The target is a reverse transcriptase zinc-binding domain-containing protein from sunflower, Helianthus annuus: MNMMCCLLCYADNDSHTHLFFECKYSSQVWISIRQKAGMESVNPKWADIVDWLVLRARSKSVATYVARLMVAASAYYIWQERNARIFKNQLRPPEVISKAILDTVRYKLMGAKLKNTASVQRLLGKWKINDNDINDDGADLFRFIEVGMSHD

The starting design is a minibinder of 85 residues: QPPPAMVLGNFANPKAAKRMLKAMGLTMDDVAAFGKMFEGDTVPMPKSPKDFLKMMVLLLLYEDKDAKELGVDEESDDDAEVDLN

The two are predicted to dock like this:
């Protein structure tokens, strides 16, 4: 069990259950972005998020794809901020983290191979993605990052 | 700084996560053991992006295993809105 204090809120132990996403900091992030994931009714408790995702684990809808990206991006950026506080003087407020999460998922969507259906178009509209936002550079960037990690 | 697409891709794509599991030399037994440890809040916090990626792959596959055990039906590739391979 981890005995270190949470570096995001300083009010509880540094644990997975606390960090994702019950902490005052991380819950503020989750609550600010969950509507864009279609998860506005899902509390910032990991077990509730997992229950929601498990029921949809075999879905190939764009909505489920976005939801999984949102959860993954949230976990990553919150973990990254917690780690950055060990080594840096400058702290990012939750609003900055929320924006980074949304930007990351938006860029991933812009490079995704999506069917041209009414539901897909509705979701792209919600994310303010149109034909001018779809570019090969974004897709190439995401592919390059995956290749670079695999070489290490 | 661009986001790490590998992390997102693996969490959103069970097929990619399974390929990464094999590349890491891990098995579905490791997935099950990790998932139970994570539920018990006994897993150390990842120290590196590589360890974070490993954690997320194991969690995704634990969820997929749980979905199979619950009998959640897999959608046809023909009806898919996203090409996940």
């Amino acid at each position: 069990m981890n005995m270190m204090c949470c570096l995001l809120c300083y009010a509880d132990n540094d644990s997975h259950t606390h960090l994702f996403f019950e902490c005052k900091y991380s819950s503020q992030v989750w609550i600010s972005i969950r509507q864009k994931a279609g998860m506005e009714s899902v509390n910032p408790k990991w077990a509730d998020i997992v229950d929601w995702l498990v029921l949809r684990a075999r879905s190939k809808s764009v909505a489920t794809y976005v939801a999984r990206l949102m959860v993954a991006a949230s976990a990553y950026y919150i973990w990254q901020e917690r780690n950055a506080r060990i080594f840096k003087n400058q702290l990012r407020p939750p609003e900055v983290i929320s924006k980074a999460i949304l930007d990351t998922v938006r860029y991933k969507l812009m490079g995704a191979k999506l069917k041209n259906t009414a539901s897909v178009q509705r979701l792209l509209g919600k994310w303010k993605i149109n034909d001018n936002d779809i570019n090969d550079d974004g897709a190439d960037l995401f592919r390059f990052i995956e290749v670079g990690m695999s070489h290490d | 700084q661009p986001p790490p697409a590998m992390v997102l891709g693996n969490f959103a794509n069970p097929k990619a996560a399974k390929r990464m599991l094999k590349a890491m030399g891990l098995t579905m037994d490791d997935v099950a053991a990790f998932g139970k440890m994570f539920e018990g809040d006994t897993v150390p916090m990842p120290k590196s992006p590589k360890d974070f990626l490993k954690m997320m792959v194991l969690l995704l596959l634990y969820e997929d295993k749980d979905a199979k055990e619950l009998g959640v039906d897999e959608e046809s590739d023909d009806d898919a809105e996203v090409d996940l391979n």

The site centres on a target helix that presents A72, A73 and A75 beside the aromatic Y76 and W79. The binder covers this surface with L8 and F11 from helix 1 and F52 and M56 from helix 4, while its loop around M45 lies against target H16 and L19. Its acidic tail then runs along basic target loops carrying R58, K60, K113 and K115. All structures and effects on binding described here come from a predictive model, not from laboratory measurement.

Round 1 pairs P3W with A80W. If these are engineered into the starting design, the target is predicted to find it a far looser partner. Binder position 3 trades target T104 for I145, while W80 rests on target K60 as the alanine did. In the tail, E74 and E75 both let go of target R58. The added bulk may unsettle the tail, but neither tryptophan can be blamed alone. The starting design remains the parent, the version on which the next mutations are made.

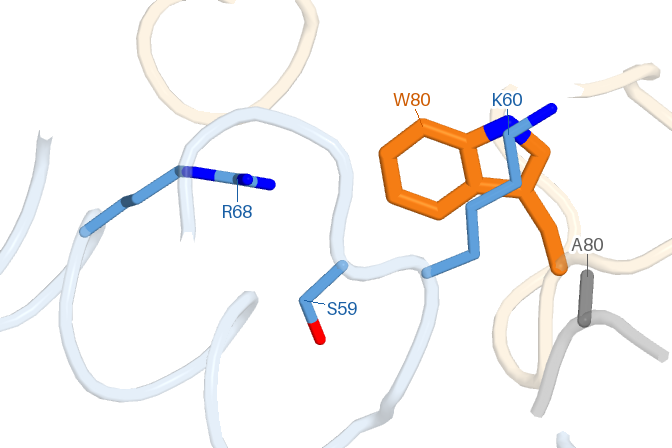
A80W with target S59, K60 and R68; in the close-ups the old side chain is gray, the new one orange and the target's residues blue. In every panel, a dashed line is a polar contact in that particular model; only those that persist from model to model count as bonds in the text.

Round 2 makes two loop mutations, D41G and D73P. Per the model, they probably enhance recognition of the target. G41 gives up the aspartate's hydrogen bonds to target S15, T17 and the H16 backbone, and position 73 only grazes target R58 before and after. Elsewhere, binder A12 shifts from target L69 to R68, binder F38 reaches target A47, and binder E81 gains a hydrogen bond to target T117. The local contacts do not explain the gain, though glycine's flexibility or proline's stiffness might help a loop settle. Both mutations are carried forward.

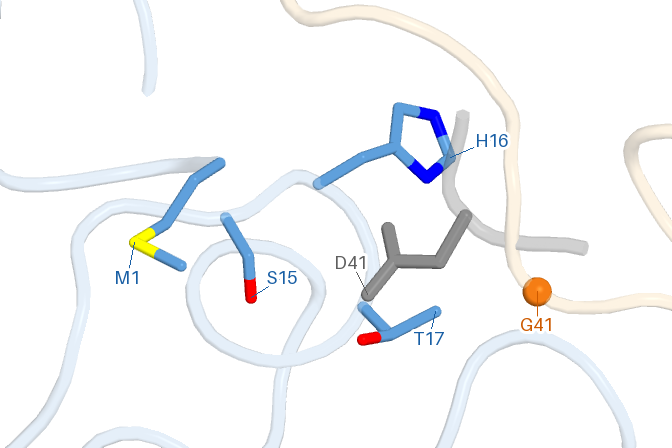
D41G with target M1, S15, H16 and T17.

Round 3 tries S48I and D78Q. Following these mutations, the binder is predicted to bind far more weakly. In the parent, S48 just brushes target W79, and D78 hydrogen bonds to target K115 through its own backbone. The model cannot place the variant reliably, and those modest contacts offer no clear reason for so large a loss. The parent stands.

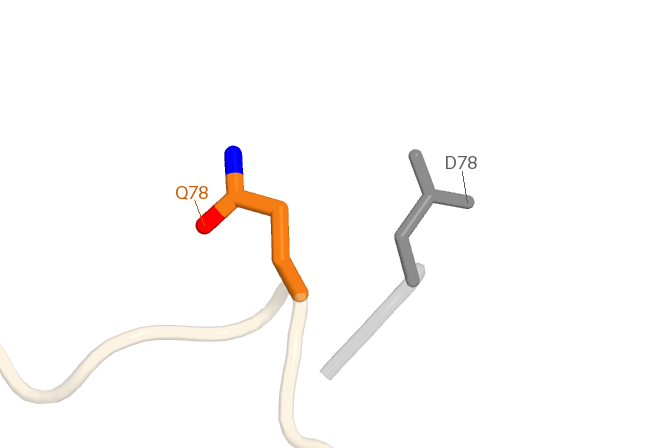
D78Q, with no target residue near enough to be drawn.

In round 4, F52W is expected to weaken binding greatly. The binder's phenylalanine sits against target A75, Y76 and W79, and the tryptophan keeps these partners and adds target F20. Meanwhile binder A12, F38 and M45 lose target R68, A47 and R82, respectively. My reading is that the larger ring props the surfaces apart, so that a local gain costs packing elsewhere. F52 stays.

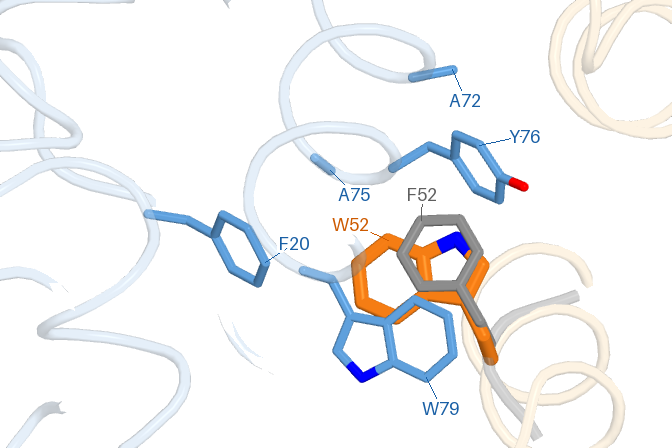
F52W with target F20, A72, A75, Y76 and W79.

Round 5 turns to L8R. With this mutation built in, the target is expected to find the binder a much looser partner. The parent's leucine lies on target A72 and A73, while the arginine variant yields no dependable bound structure. Alanines offer nothing to compensate a charge, so burying an arginine against them is probably costly. The mutation is dropped.

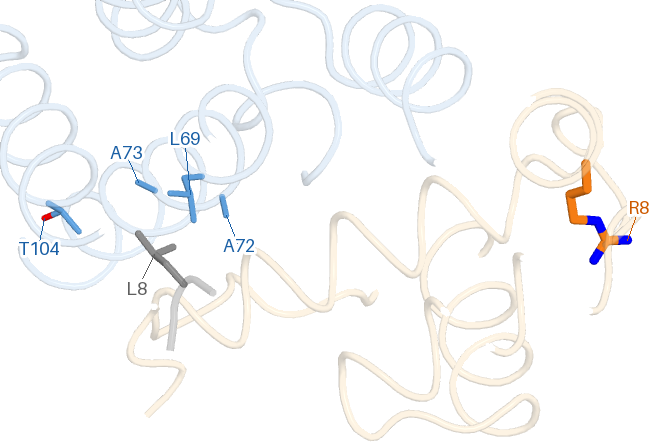
L8R, laid onto the parent's pose, with target L69, A72, A73 and T104.

Round 6 combines F52A and A80R, which, according to the model, probably impair recognition severely. The variant's position is too uncertain for its contacts to be read. Alanine removes the ring that covered target A75, Y76 and W79, and arginine puts a positive charge where binder A80 touched target K60. Either could account for the loss, and neither is kept.

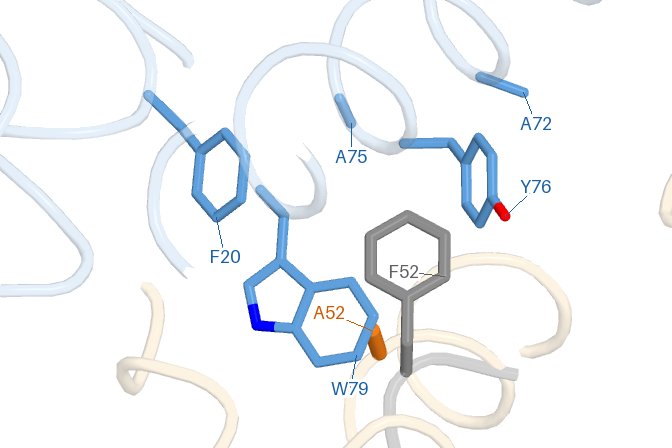
F52A, laid onto the parent's pose, with target F20, A72, A75, Y76 and W79.

Round 7 introduces P46V and E81K, after which the modelled binding is far weaker. In the parent, P46 lies against target W79 and hydrogen bonds to it through the backbone. Binder E81 hydrogen bonds to target T117, S119 and the V62 backbone. No trustworthy complex emerges for the variant. Lysine cannot accept hydrogen bonds as a carboxylate does, and valine may reshape the loop at W79, but the two effects cannot be separated. The parent is unchanged.

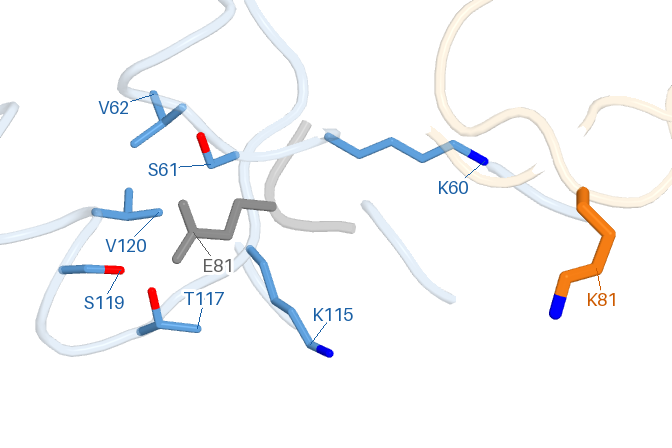
E81K, laid onto the parent's pose, with target K60, S61, V62, K115, T117, S119 and V120.

In round 8, A5T and E81D are expected to leave binding about as it is. Binder D81 keeps all the glutamate's partners, including target V62, T117 and S119. Binder T5 makes a backbone hydrogen bond to target K108, which the alanine scarcely reached. Taken with the lysine variant, this suggests that an acid at position 81 matters more than its length. Neither mutation is carried forward.

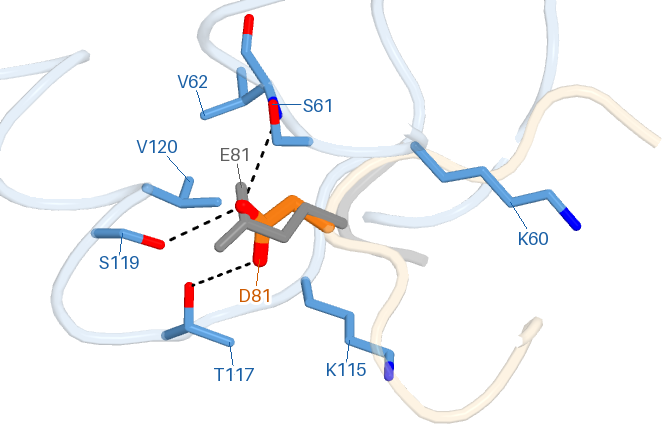
E81D with target K60, S61, V62, K115, T117, S119 and V120.

Round 9 tests G9D. If it is engineered into the parent, the target is predicted to find the binder a tighter partner. The glycine only skims target L69 and K108, whereas the aspartate forms a salt bridge with K108. Nearby, binder P3 settles onto target Y76, Y77 and T104, although binder A12 and F38 shed some packing. Pairing a charge at the rim of the hydrophobic patch is the likely benefit. G9D joins the parent.

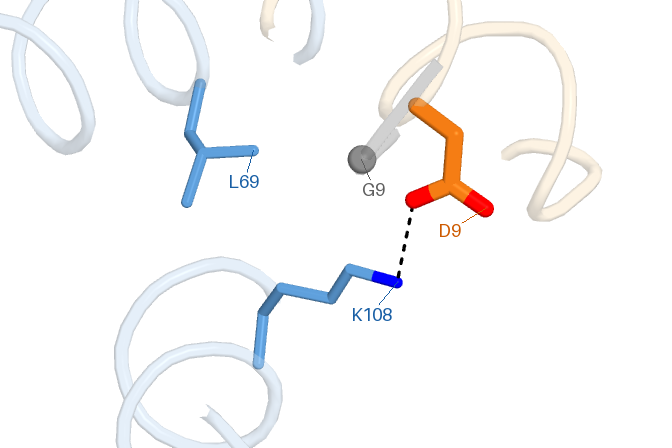
G9D with target L69 and K108.

Round 10 brings P4L and D66V. Per the model, the pair probably enhances recognition. Binder L4 keeps the proline's contact with target Y76 and extends to Y77, as its neighbour P3 withdraws from target Y77 and T104. Binder V66 touches target V54 just as the aspartate did, but now matches it with a nonpolar side chain. Both changes plausibly improve hydrophobic packing, though their shares are unknown. Both pass into the parent.

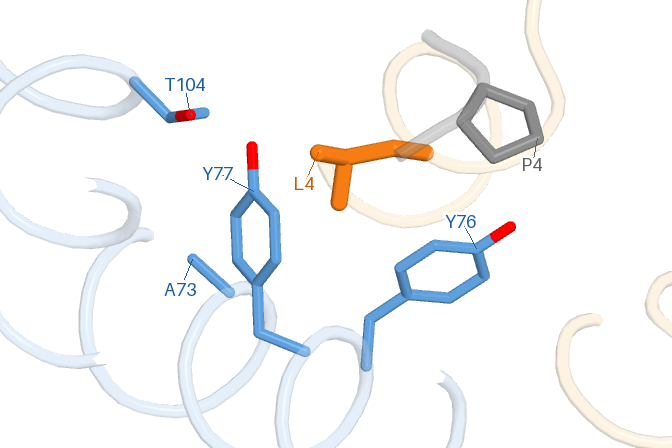
P4L with target A73, Y76, Y77 and T104.

Following E75D in round 11, the binder is computed to bind about as strongly as before. Like the glutamate, D75 pairs its backbone with that of target R58, leans on S59 and hydrogen bonds to the K60 backbone. Much of this grip seems indifferent to side-chain length. The parent keeps E75.

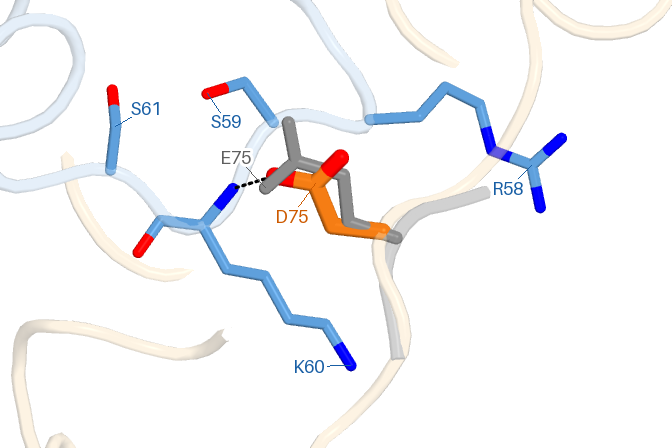
E75D with target R58, S59, K60 and S61.

In round 12, F38L and E74K are expected to leave binding essentially unchanged. Binder L38 holds on to target V50 but loses W46 and A47. Binder K74 still lies along target R58, now with like charges adjacent in place of a salt bridge, and binder D64 loses its bridge to R58 too. These losses do not explain a neutral result, though exposed salt bridges are often worth little in water. The pair is set aside.

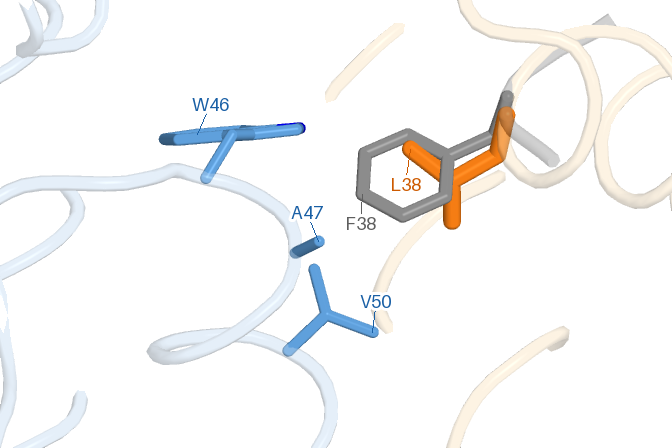
F38L with target W46, A47 and V50.

Round 13 couples F52M with E75N. With both in place, the target is predicted to find the binder much the same partner. Binder M52 covers target A75, Y76 and W79, as the phenylalanine does, while binder N75 retains only a glancing touch on target R58, S59 and K60. Methionine presumably fits because it is flexible, nonpolar and close to phenylalanine in volume, unlike tryptophan or alanine. The parent stays as it is.

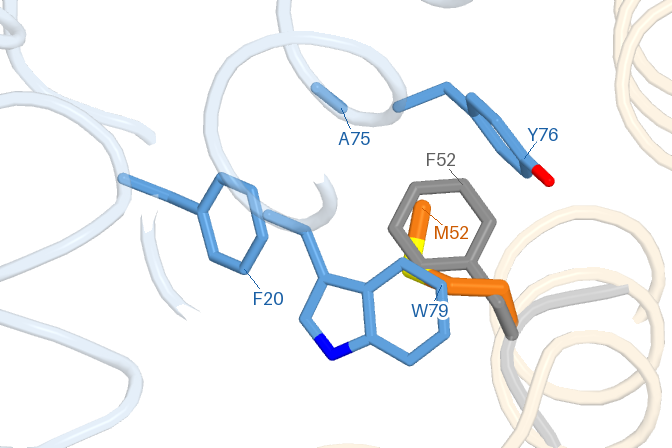
F52M with target F20, A75, Y76 and W79.

Round 14 is L8S, which by the model's account probably impairs recognition. The leucine fills the space over target L69, A72 and A73, while the serine hardly reaches L69 and K108. Helix 1 also rearranges its contacts: binder V7 picks up target A73 and T104, but L4 loses target Y77 and F11 loses target L53. A small polar residue apparently leaves this patch underfilled. L8 is retained.

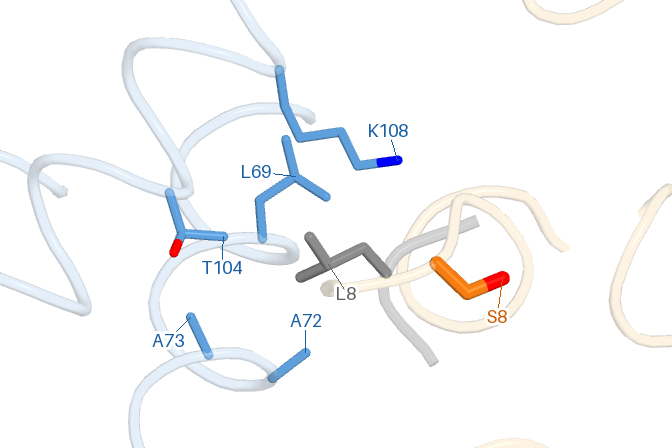
L8S with target L69, A72, A73, T104 and K108.

In round 15, L8W and L60D are expected to weaken binding. Binder W8 keeps target A72 and A73, loses L69 and spreads to Y76, T104 and K108, while binder P3, L4 and F11 each lose packing. Binder D60 replaces the leucine's packing against target R68 with a salt bridge. The indole may crowd helix 1, or the aspartate may cost more to desolvate than its bridge repays. Neither mutation goes forward.

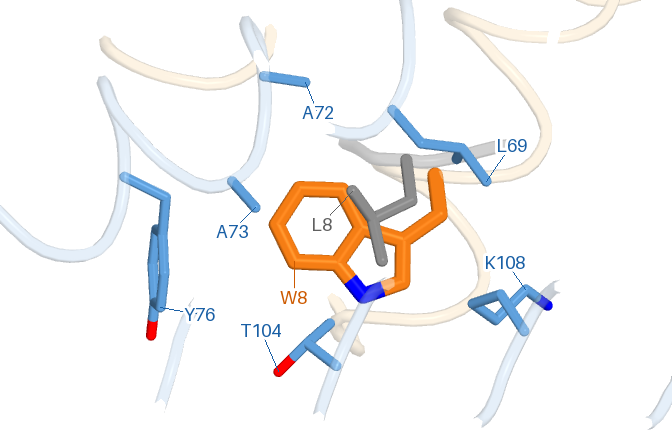
L8W with target L69, A72, A73, Y76, T104 and K108.

Following E63I in round 16, predicted binding is about as strong as before. Binder I63 keeps the contacts with target V50, L53 and V54 but gives up the salt bridge to R68, and binder F11 and L60 lose interactions with that arginine as well. A better match to the nonpolar patch may offset those losses. The parent keeps E63.

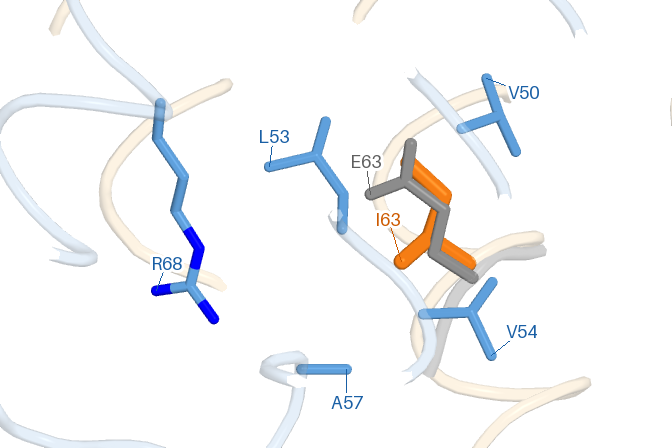
E63I with target V50, L53, V54, A57 and R68.

The highest-ranked variant is the one from round 10, carrying P4L, G9D, D41G, D66V and D73P. It is predicted to bind far better than the starting design, and its interface is modelled with confidence.

Its sequence is: QPPLAMVLDNFANPKAAKRMLKAMGLTMDDVAAFGKMFEGGTVPMPKSPKDFLKMMVLLLLYEDKVAKELGVPEESDDDAEVDLN

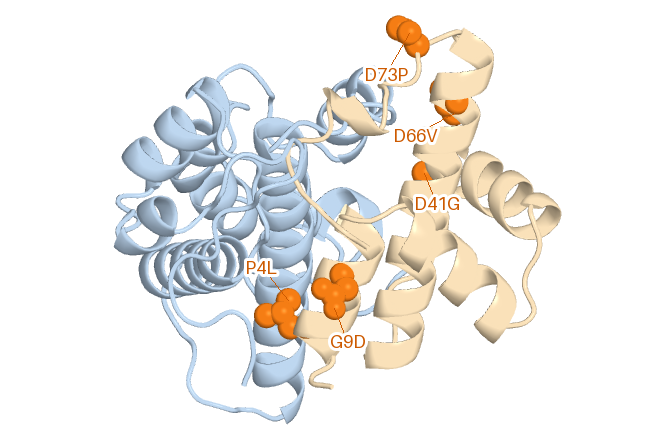
The whole final complex, with the target pale blue, the binder pale orange and the side chains that differ from the start as orange spheres.

The predictions favor a binder that covers the target's A72 to W79 surface with nonpolar side chains of well-matched size. Binder position 8 does best with leucine, and position 52 takes phenylalanine or, in the pairing tried, methionine. Around that core, they favor an aspartate at 9 facing target K108. They also favor two pairs whose members were never separated: leucine at 4 with valine at 66, on target Y76, Y77 and V54, and glycine at 41 with proline at 73 in the loops.

The binder's tail holds the target's basic loops largely through backbone hydrogen bonds, with an acid of either length at 81 engaging target V62, T117 and S119. Binder positions 38, 63, 74 and 75 appear tolerant of the changes tried. The predictions argue against arginine or serine at 8 and tryptophan at 52. Less certainly, because these came with other mutations, they also disfavor tryptophan at 8, bulky residues at 80, lysine at 81 and the loss of proline at 46.